Q: What chemical problem does this site on glutathione S-transferase from Catellatospora methionotrophica pose for a nanobody?

A: It mixes aromatic rings, which favor a greasy partner, with charged side chains and backbone groups that need polar partners once water is displaced. All structures and binding effects here come from computer prediction, not measurement.

Q: The target reads: MLIYKILLPSEWAALEQAGQFDGSPFDHASGFVHLSSRDQVAATALRVFGGEPELVVVAVDPRAVTETLRWEESRDRGVFPHVYGPLLRSAVVAVYRVAGAAAVDEALPR

The starting nanobody reads: QVQLQESGGGLVQAGGSLRLSCAASGRTSSINAAGWFRKAPGKEREFVAAINMGDDITYYADSVKGRFAFSRDNAKNTVYLQMNSLKPEDTAVYYCVAETAYRNYRGRRTFDLYWGQGTQVTVSS

Backbone model:
């Protein structure tokens, strides 16, 4: 099962230039990159990115981040994928440009 | 469980300053990161600033860098956002957020997010 990171367009552009994504400002404050499962990503987009006119949702193969990936509990929202390290461009297997958080669920495959 | 209470909002002229406070209560020793988001009328929330509780490194949105400064008082379980050189575009409800990290009864790392109720900041031109 793929895991997903919601990026701002500028963050995606920076990832392509650098070959990796080191985390959003809040990811840095937390100490890990916050990702979502397919079932979690749309709700996360609405909760955190609702004000953005465009998002870039990237699909990540969890086998490409095995050494840094941890599935960690949230008390009332299930288990979330956290990556304790960068996301390499090579770990990204699909890229979806989405016109705002409300469009995320429809834009991604099931 | 963590409760967050913001204060310090108000009406201020452009160019002025305000200091927001966010007091935490409950299981505060488990707070891993804290931050501020804001929500203007007709817009969704946007990131303002955050701090890592382990090393005190702070992070800012580009729109507020150089104008806002994050600090904390561990004895009072309180974080602050000093807002200087305020602009009308800074008008919003400001929300404190905290992420907790702790080990549950099975020894598993557990992460949760808590939000305050918000404090209004209005910057008049």
């Amino acid at each position: 099962m793929l895991i997903y990171k919601i990026l701002l367009p500028s963050e995606w552009a920076a990832l392509e230039q650098a070959g990796q994504f080191d985390g959003s400002p809040f990811d840095h404050a937390s100490g890990f990159v916050h990702l979502s499962s397919r079932d979690q990503v749309a709700a996360t987009a609405l909760r955190v990115f609702g004000g953005e006119p465009e998002l870039v949702v990237v699909a990540v193969d969890p086998r490409a981040v095995t050494e840094t990936l941890r599935w960690e509990e949230s008390r009332d929202r299930g288990v979330f994928p956290h990556v304790y390290g960068p996301l390499l461009r090579s770990a990204v297997v699909a890229v979806y440009r989405v016109a705002g958080a409300a469009a995320v669920d429809e834009a991604l495959p099931r | 469980q963590v409760q967050l209470q913001e204060s310090g909002g108000g009406l201020v002229q452009a160019g002025g300053s305000l200091r927001l406070s966010c007091a935490a209560s409950g299981r505060t020793s488990s707070i891993n990161a804290a931050g501020w988001f804001r929500k203007a009328p007709g817009k969704e929330r946007e990131f303002v600033a955050a701090i890592n509780m382990g090393d005190d490194i702070t992070y800012y949105a580009d729109s507020v860098k150089g104008r806002f400064a994050f600090s904390r008082d561990n004895a009072k379980n309180t974080v602050y956002l000093q807002m200087n050189s305020l602009k009308p575009e800074d008008t919003a409800v400001y929300y404190c957020v905290a992420e907790t990290a702790y080990r549950n009864y099975r020894g598993r790392r557990t992460f949760d997010l808590y939000w305050g109720q918000g404090t209004q900041v209005t910057v008049s031109s």

With each chain numbered sequentially, rather than by an antibody scheme, what does the binder mutation pair I31L+G54R do?

A: Neither I31 in CDR1 nor G54 in CDR2 keeps steady contact with the target. The pair is predicted to strengthen binding and becomes the incumbent, the design to beat. L31 still makes no lasting contact, while R54 hydrogen-bonds to the backbone of target S30, making arginine's reach the likelier explanation.

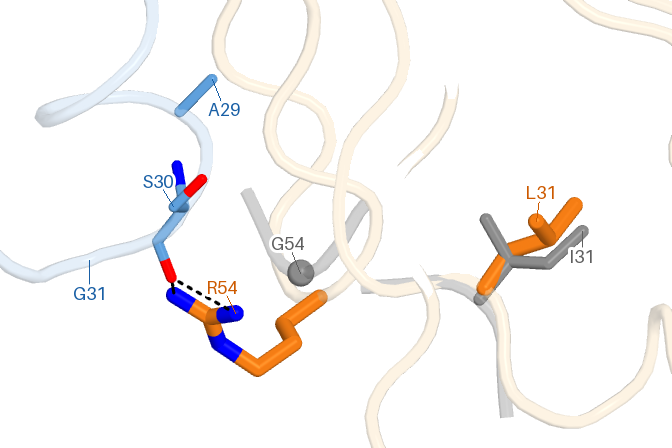
I31L+G54R near target A29, S30 and G31, with old side chains gray, new ones orange and target residues blue. Dashes in these pictures mark polar contacts in a single prediction; the text counts only contacts that most of the models share.

Q: What about N32R+R109K?

A: N32 in CDR1 hydrogen-bonds to the backbone of target S30, and R109 in CDR3 pairs backbone to backbone with target E73. This variant is predicted to weaken binding. Both bonds survive and the framework gains contacts, so the interface offers no clear explanation.

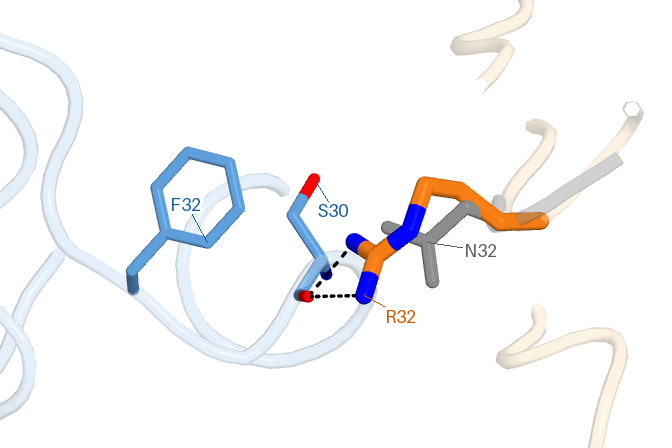
N32R beside target S30 and F32.

Q: And N32R+R109L?

A: The same bonds to target S30 and E73 are at stake. Binding is predicted to weaken greatly. R32 keeps its bond and leans on target F32, but L109 loses the backbone pairing, and binder R108 no longer rests against E73. Since the previous variant shares N32R, the extra cost points to leucine.

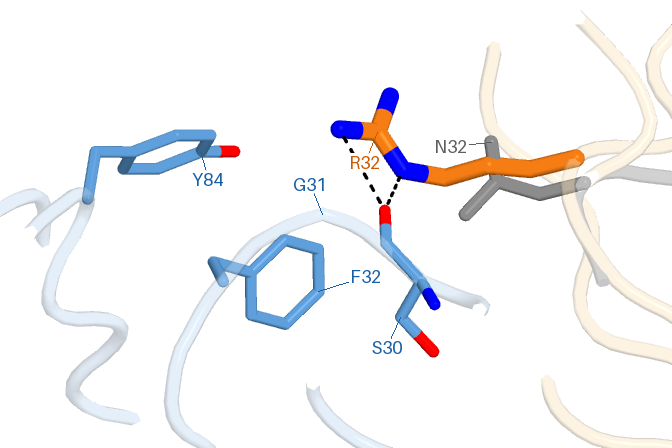
N32R with target S30, G31, F32 and Y84.

Q: How does Y59N+R108L fare?

A: Y59 in CDR2 lies against target H28 and A29, while R108 in CDR3 forms a salt bridge with target E73. The pair is predicted to diminish binding. N59 only grazes target P25, and uncharged L108 only brushes E73. Either loss could be responsible.

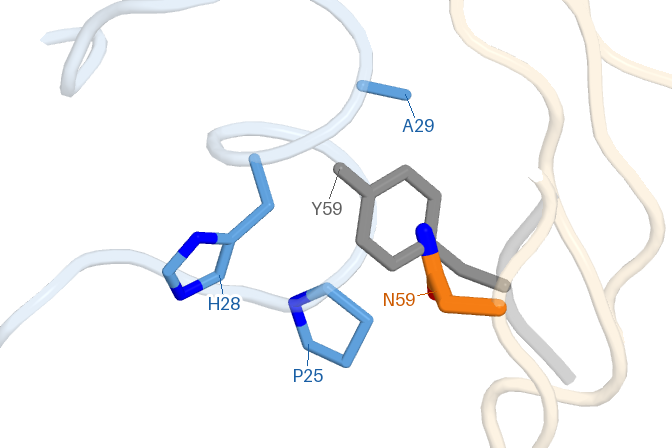
Y59N near target P25, H28 and A29.

Q: What happens with R108H+F111H?

A: R108 supplies that salt bridge. F111 in CDR3 nestles against target F32, E72 and H82, and its backbone bonds to E73 and S74. The variant is predicted to diminish binding sharply. H108 trades the salt bridge for a hydrogen bond, and H111 keeps its neighbors while adding a bond to E72. These polar contacts probably cannot replace a full charge and a hydrophobic ring.

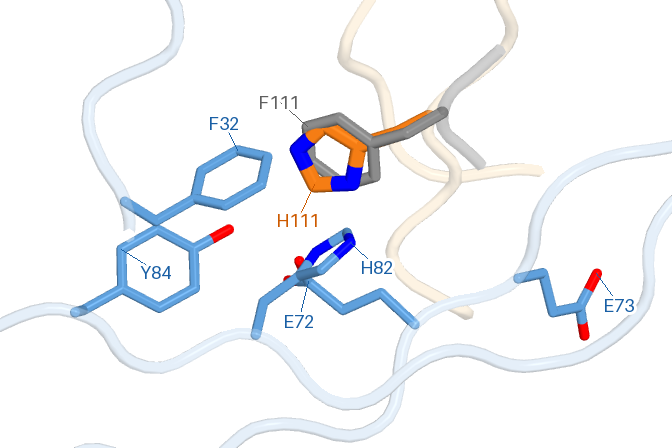
F111H among target F32, E72, E73, H82 and Y84.

Q: What of E99T+T110Y, both in CDR3?

A: E99 rests on target F26 and hydrogen-bonds to S30 and H34, while T110 touches target E73. Together the mutations are predicted to weaken binding. T99 loses those bonds, presumably being too short. Y110 reaches target R75, but binder N104 loses its hydrogen bond to E73, so both mutations are suspects.

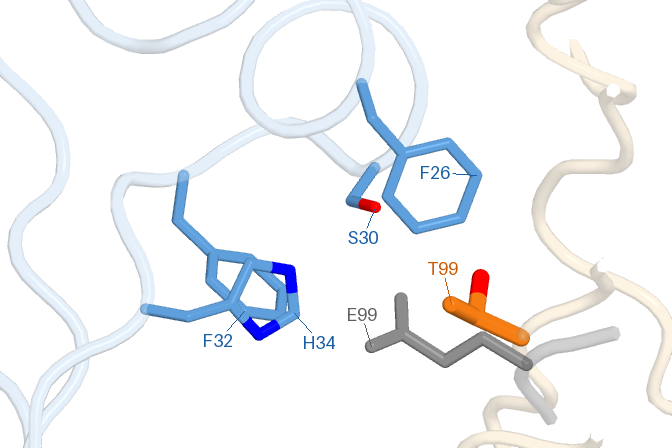
E99T with target F26, S30, F32 and H34.

Q: And N32S+R108G?

A: N32 holds the backbone of target S30, and R108 pairs with the charge of target E73. The variant is predicted to weaken binding substantially. Neither small replacement keeps steady contact. Binder R106 takes over the salt bridge, apparently without making up for the losses.

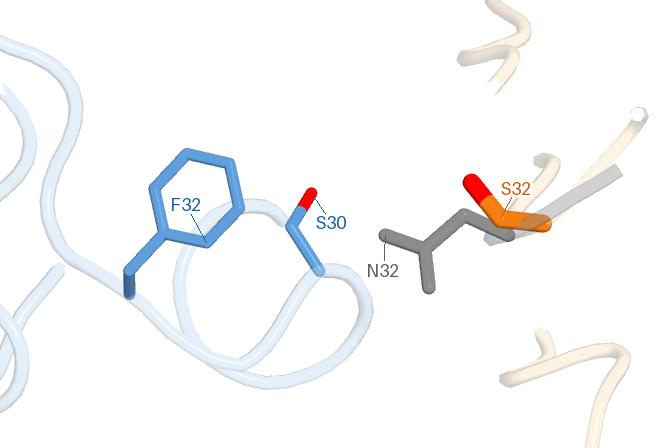
N32S beside target S30 and F32.

Q: What does N32D+R54S do?

A: Both original residues hydrogen-bond to the backbone of target S30. Replacing them is predicted to diminish binding greatly. D32 merely skims the target, and S54 falls out of contact. A plausible reason is that the backbone here wants donors: aspartate's side chain normally cannot donate, and serine has little reach.

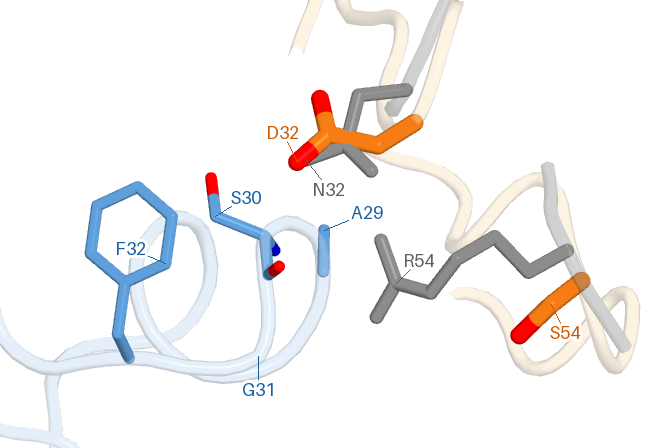
N32D+R54S near target A29, S30, G31 and F32.

Q: How about Y102F+F111M?

A: Y102 in CDR3 brushes target R75, and F111 sits against target F32, E72 and H82. This pair is predicted to weaken binding sharply. F102 loses its faint contact, while M111 keeps the backbone bonds but no longer meets E72. A flexible chain may fill this spot less well than a flat ring.

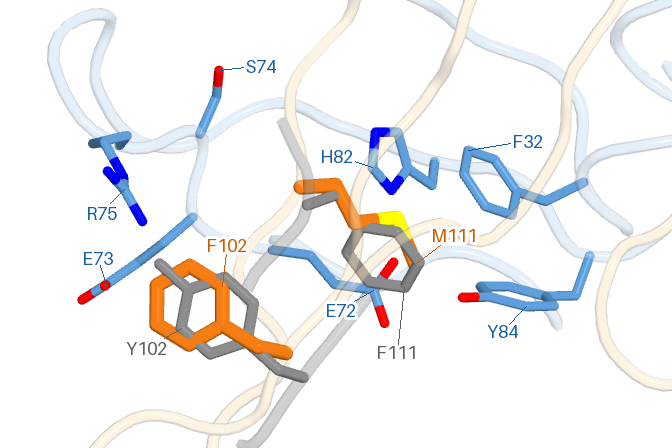
Y102F+F111M with target F32, E72, E73, S74, R75, H82 and Y84.

Q: What about R109P+L113I?

A: R109 pairs with the backbone of target E73, and L113 in CDR3 lies against target F26. The variant is predicted to boost binding and becomes the incumbent. P109 preserves the pairing, I113 lightly touches target F26, H34 and R77, and framework E44 gains contacts with target L8 and S10. Proline may stiffen the loop helpfully, though its effect is not isolated.

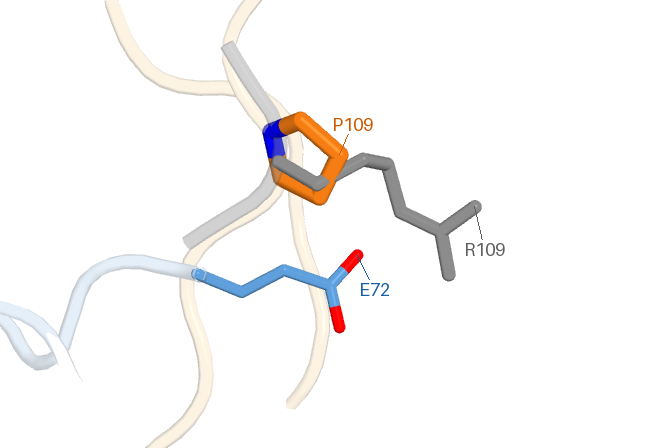
R109P beside target E72.

Q: And N104D+F111V?

A: N104 in CDR3 hydrogen-bonds to target E73, and F111 occupies its spot by target F32 and H82. Binding is predicted to diminish markedly. D104 loses contact, probably repelled by the glutamate. V111 keeps the same neighbors but offers them less surface.

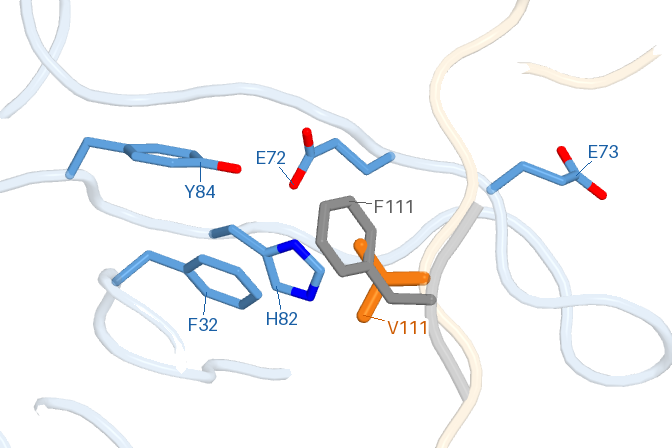
F111V among target F32, E72, E73, H82 and Y84.

Q: What comes of F111H+I113V?

A: F111 meets target F32, E72 and H82, while I113 skims target F26, H34 and R77. The pair is predicted to weaken binding greatly. H111 again bonds to E72, and the shorter V113 loses F26. Histidine's polarity may suit this spot poorly, although it never appears without a second mutation.

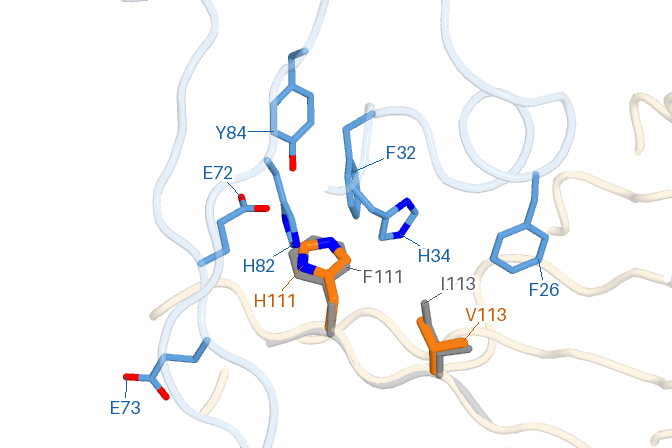
F111H+I113V with target F26, F32, H34, E72, E73, H82 and Y84.

Q: What about G35R+D112Y?

A: G35 in CDR1 grazes target F26. D112 in CDR3 hydrogen-bonds to target S74 and the R75 backbone, and forms a salt bridge with R77. The variant is predicted to diminish binding severely. Its placement is too uncertain to read contacts from, but crowding near F26 and loss of the acidic anchor are plausible causes.

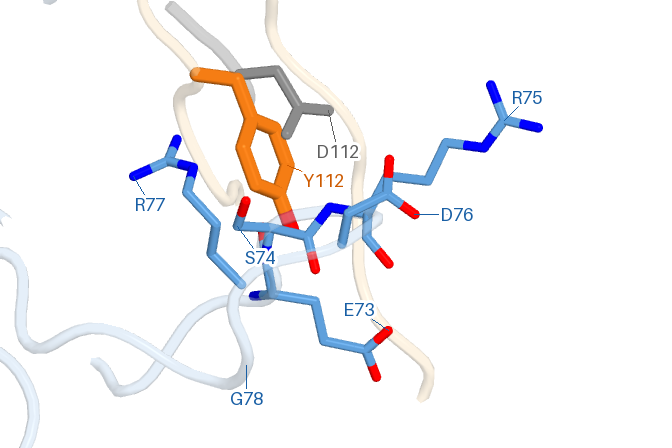
D112Y, with the variant laid onto the earlier design's pose, near target E73 through G78.

Q: And G35D+P109S?

A: G35 lies just within reach of target F26, and P109 pairs with the backbone of target E73. These mutations are predicted to weaken binding substantially. S109 keeps the pairing, but D35 presses against F26, and binder A33 loses contact with that ring. Burying a charge there is probably costly, and the loop may also loosen without proline.

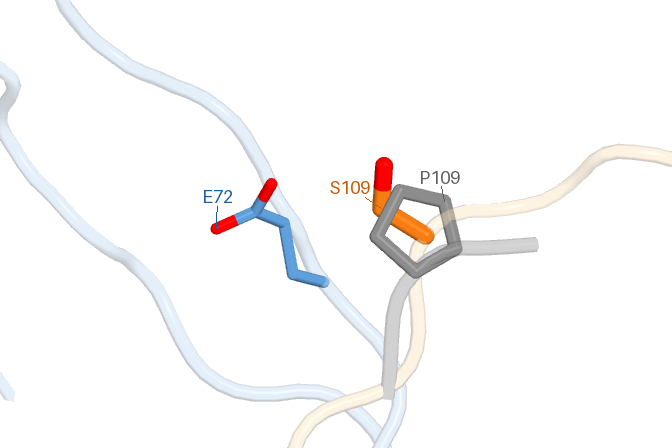
P109S beside target E72.

Q: How does S29F+Y59R fare?

A: S29 in CDR1 has no lasting target contact, and Y59 rests against target H28 and A29. The pair is predicted to strengthen binding and becomes the incumbent. F29 only brushes target R75, and R59 only brushes H28. Binder I113 settles against target F26 and H34, but some hydrogen bonds disappear elsewhere, so the gain has no clear explanation.

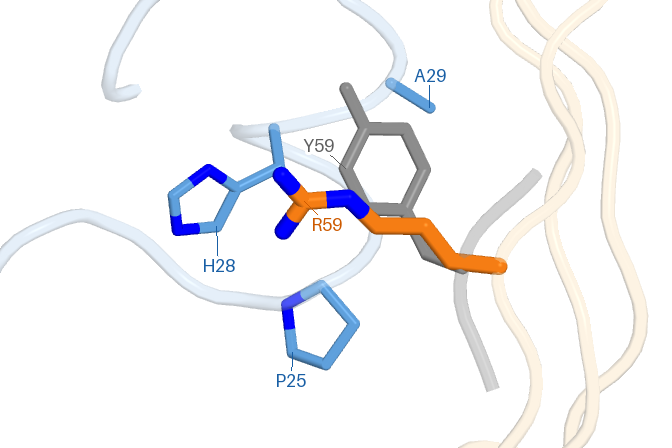
Y59R near target P25, H28 and A29.

Q: What about A34W+P109R?

A: A34 in CDR1 grazes target F26, and P109 now only skims target E72 and E73. The variant is predicted to diminish binding. R109 restores the backbone pairing, but W34 makes no steady contact, and framework W115 loses target V48. Tryptophan's bulk or the loss of proline may shift the fit.

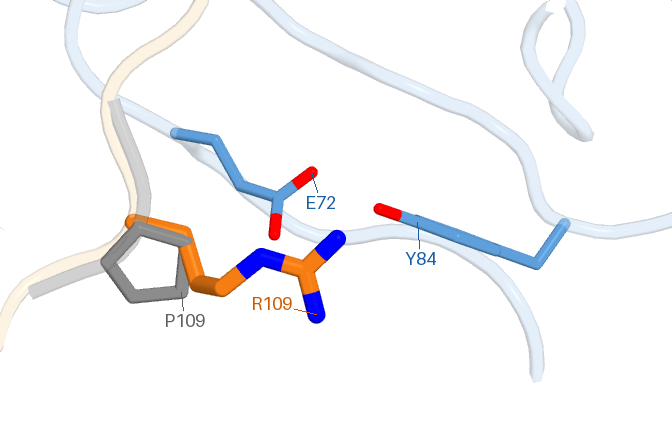
P109R near target E72 and Y84.

Q: Which design comes out best overall?

A: The one carrying S29F+I31L+G54R+Y59R+R109P+L113I, which has a confidently modelled interface and is predicted to bind far more strongly than the start.

Its sequence is: QVQLQESGGGLVQAGGSLRLSCAASGRTFSLNAAGWFRKAPGKEREFVAAINMRDDITRYADSVKGRFAFSRDNAKNTVYLQMNSLKPEDTAVYYCVAETAYRNYRGRPTFDIYWGQGTQVTVSS

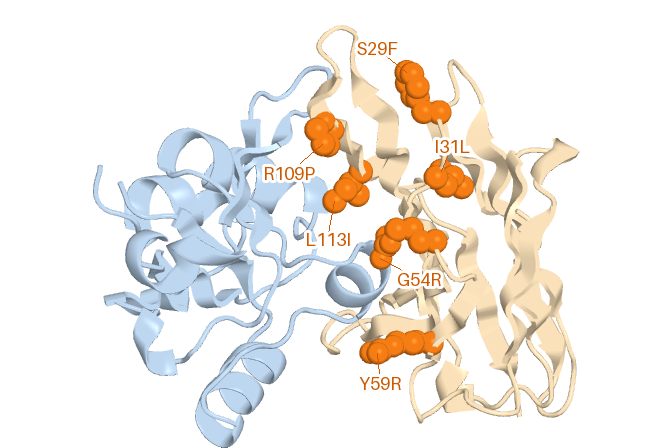
The whole final complex, with the target pale blue, the binder pale orange and side chains that differ from the start as orange spheres.

Q: What does this target want from a binder?

A: The predictions favor hydrophobic cover for its rings: phenylalanine at binder 111 against target F32 and H82, and binder A33, F37, V97 and I113 around target F26. Around these they favor matched polar partners: binder N32 and R54 donating to the target S30 backbone, E99 reaching target S30 and H34, N104 and R108 engaging target E73, and D112 holding the target R75 backbone. Proline at binder 109 seems to suit the loop, and framework E44 and K39 extend the interface to target S10 and E52.

The predictions disfavor bulky or charged residues at binder 35, acids at 32 or 104, leucine at 109, and smaller or more polar substitutes at 111. Because the mutations come in pairs, most of these single-position preferences remain inferences.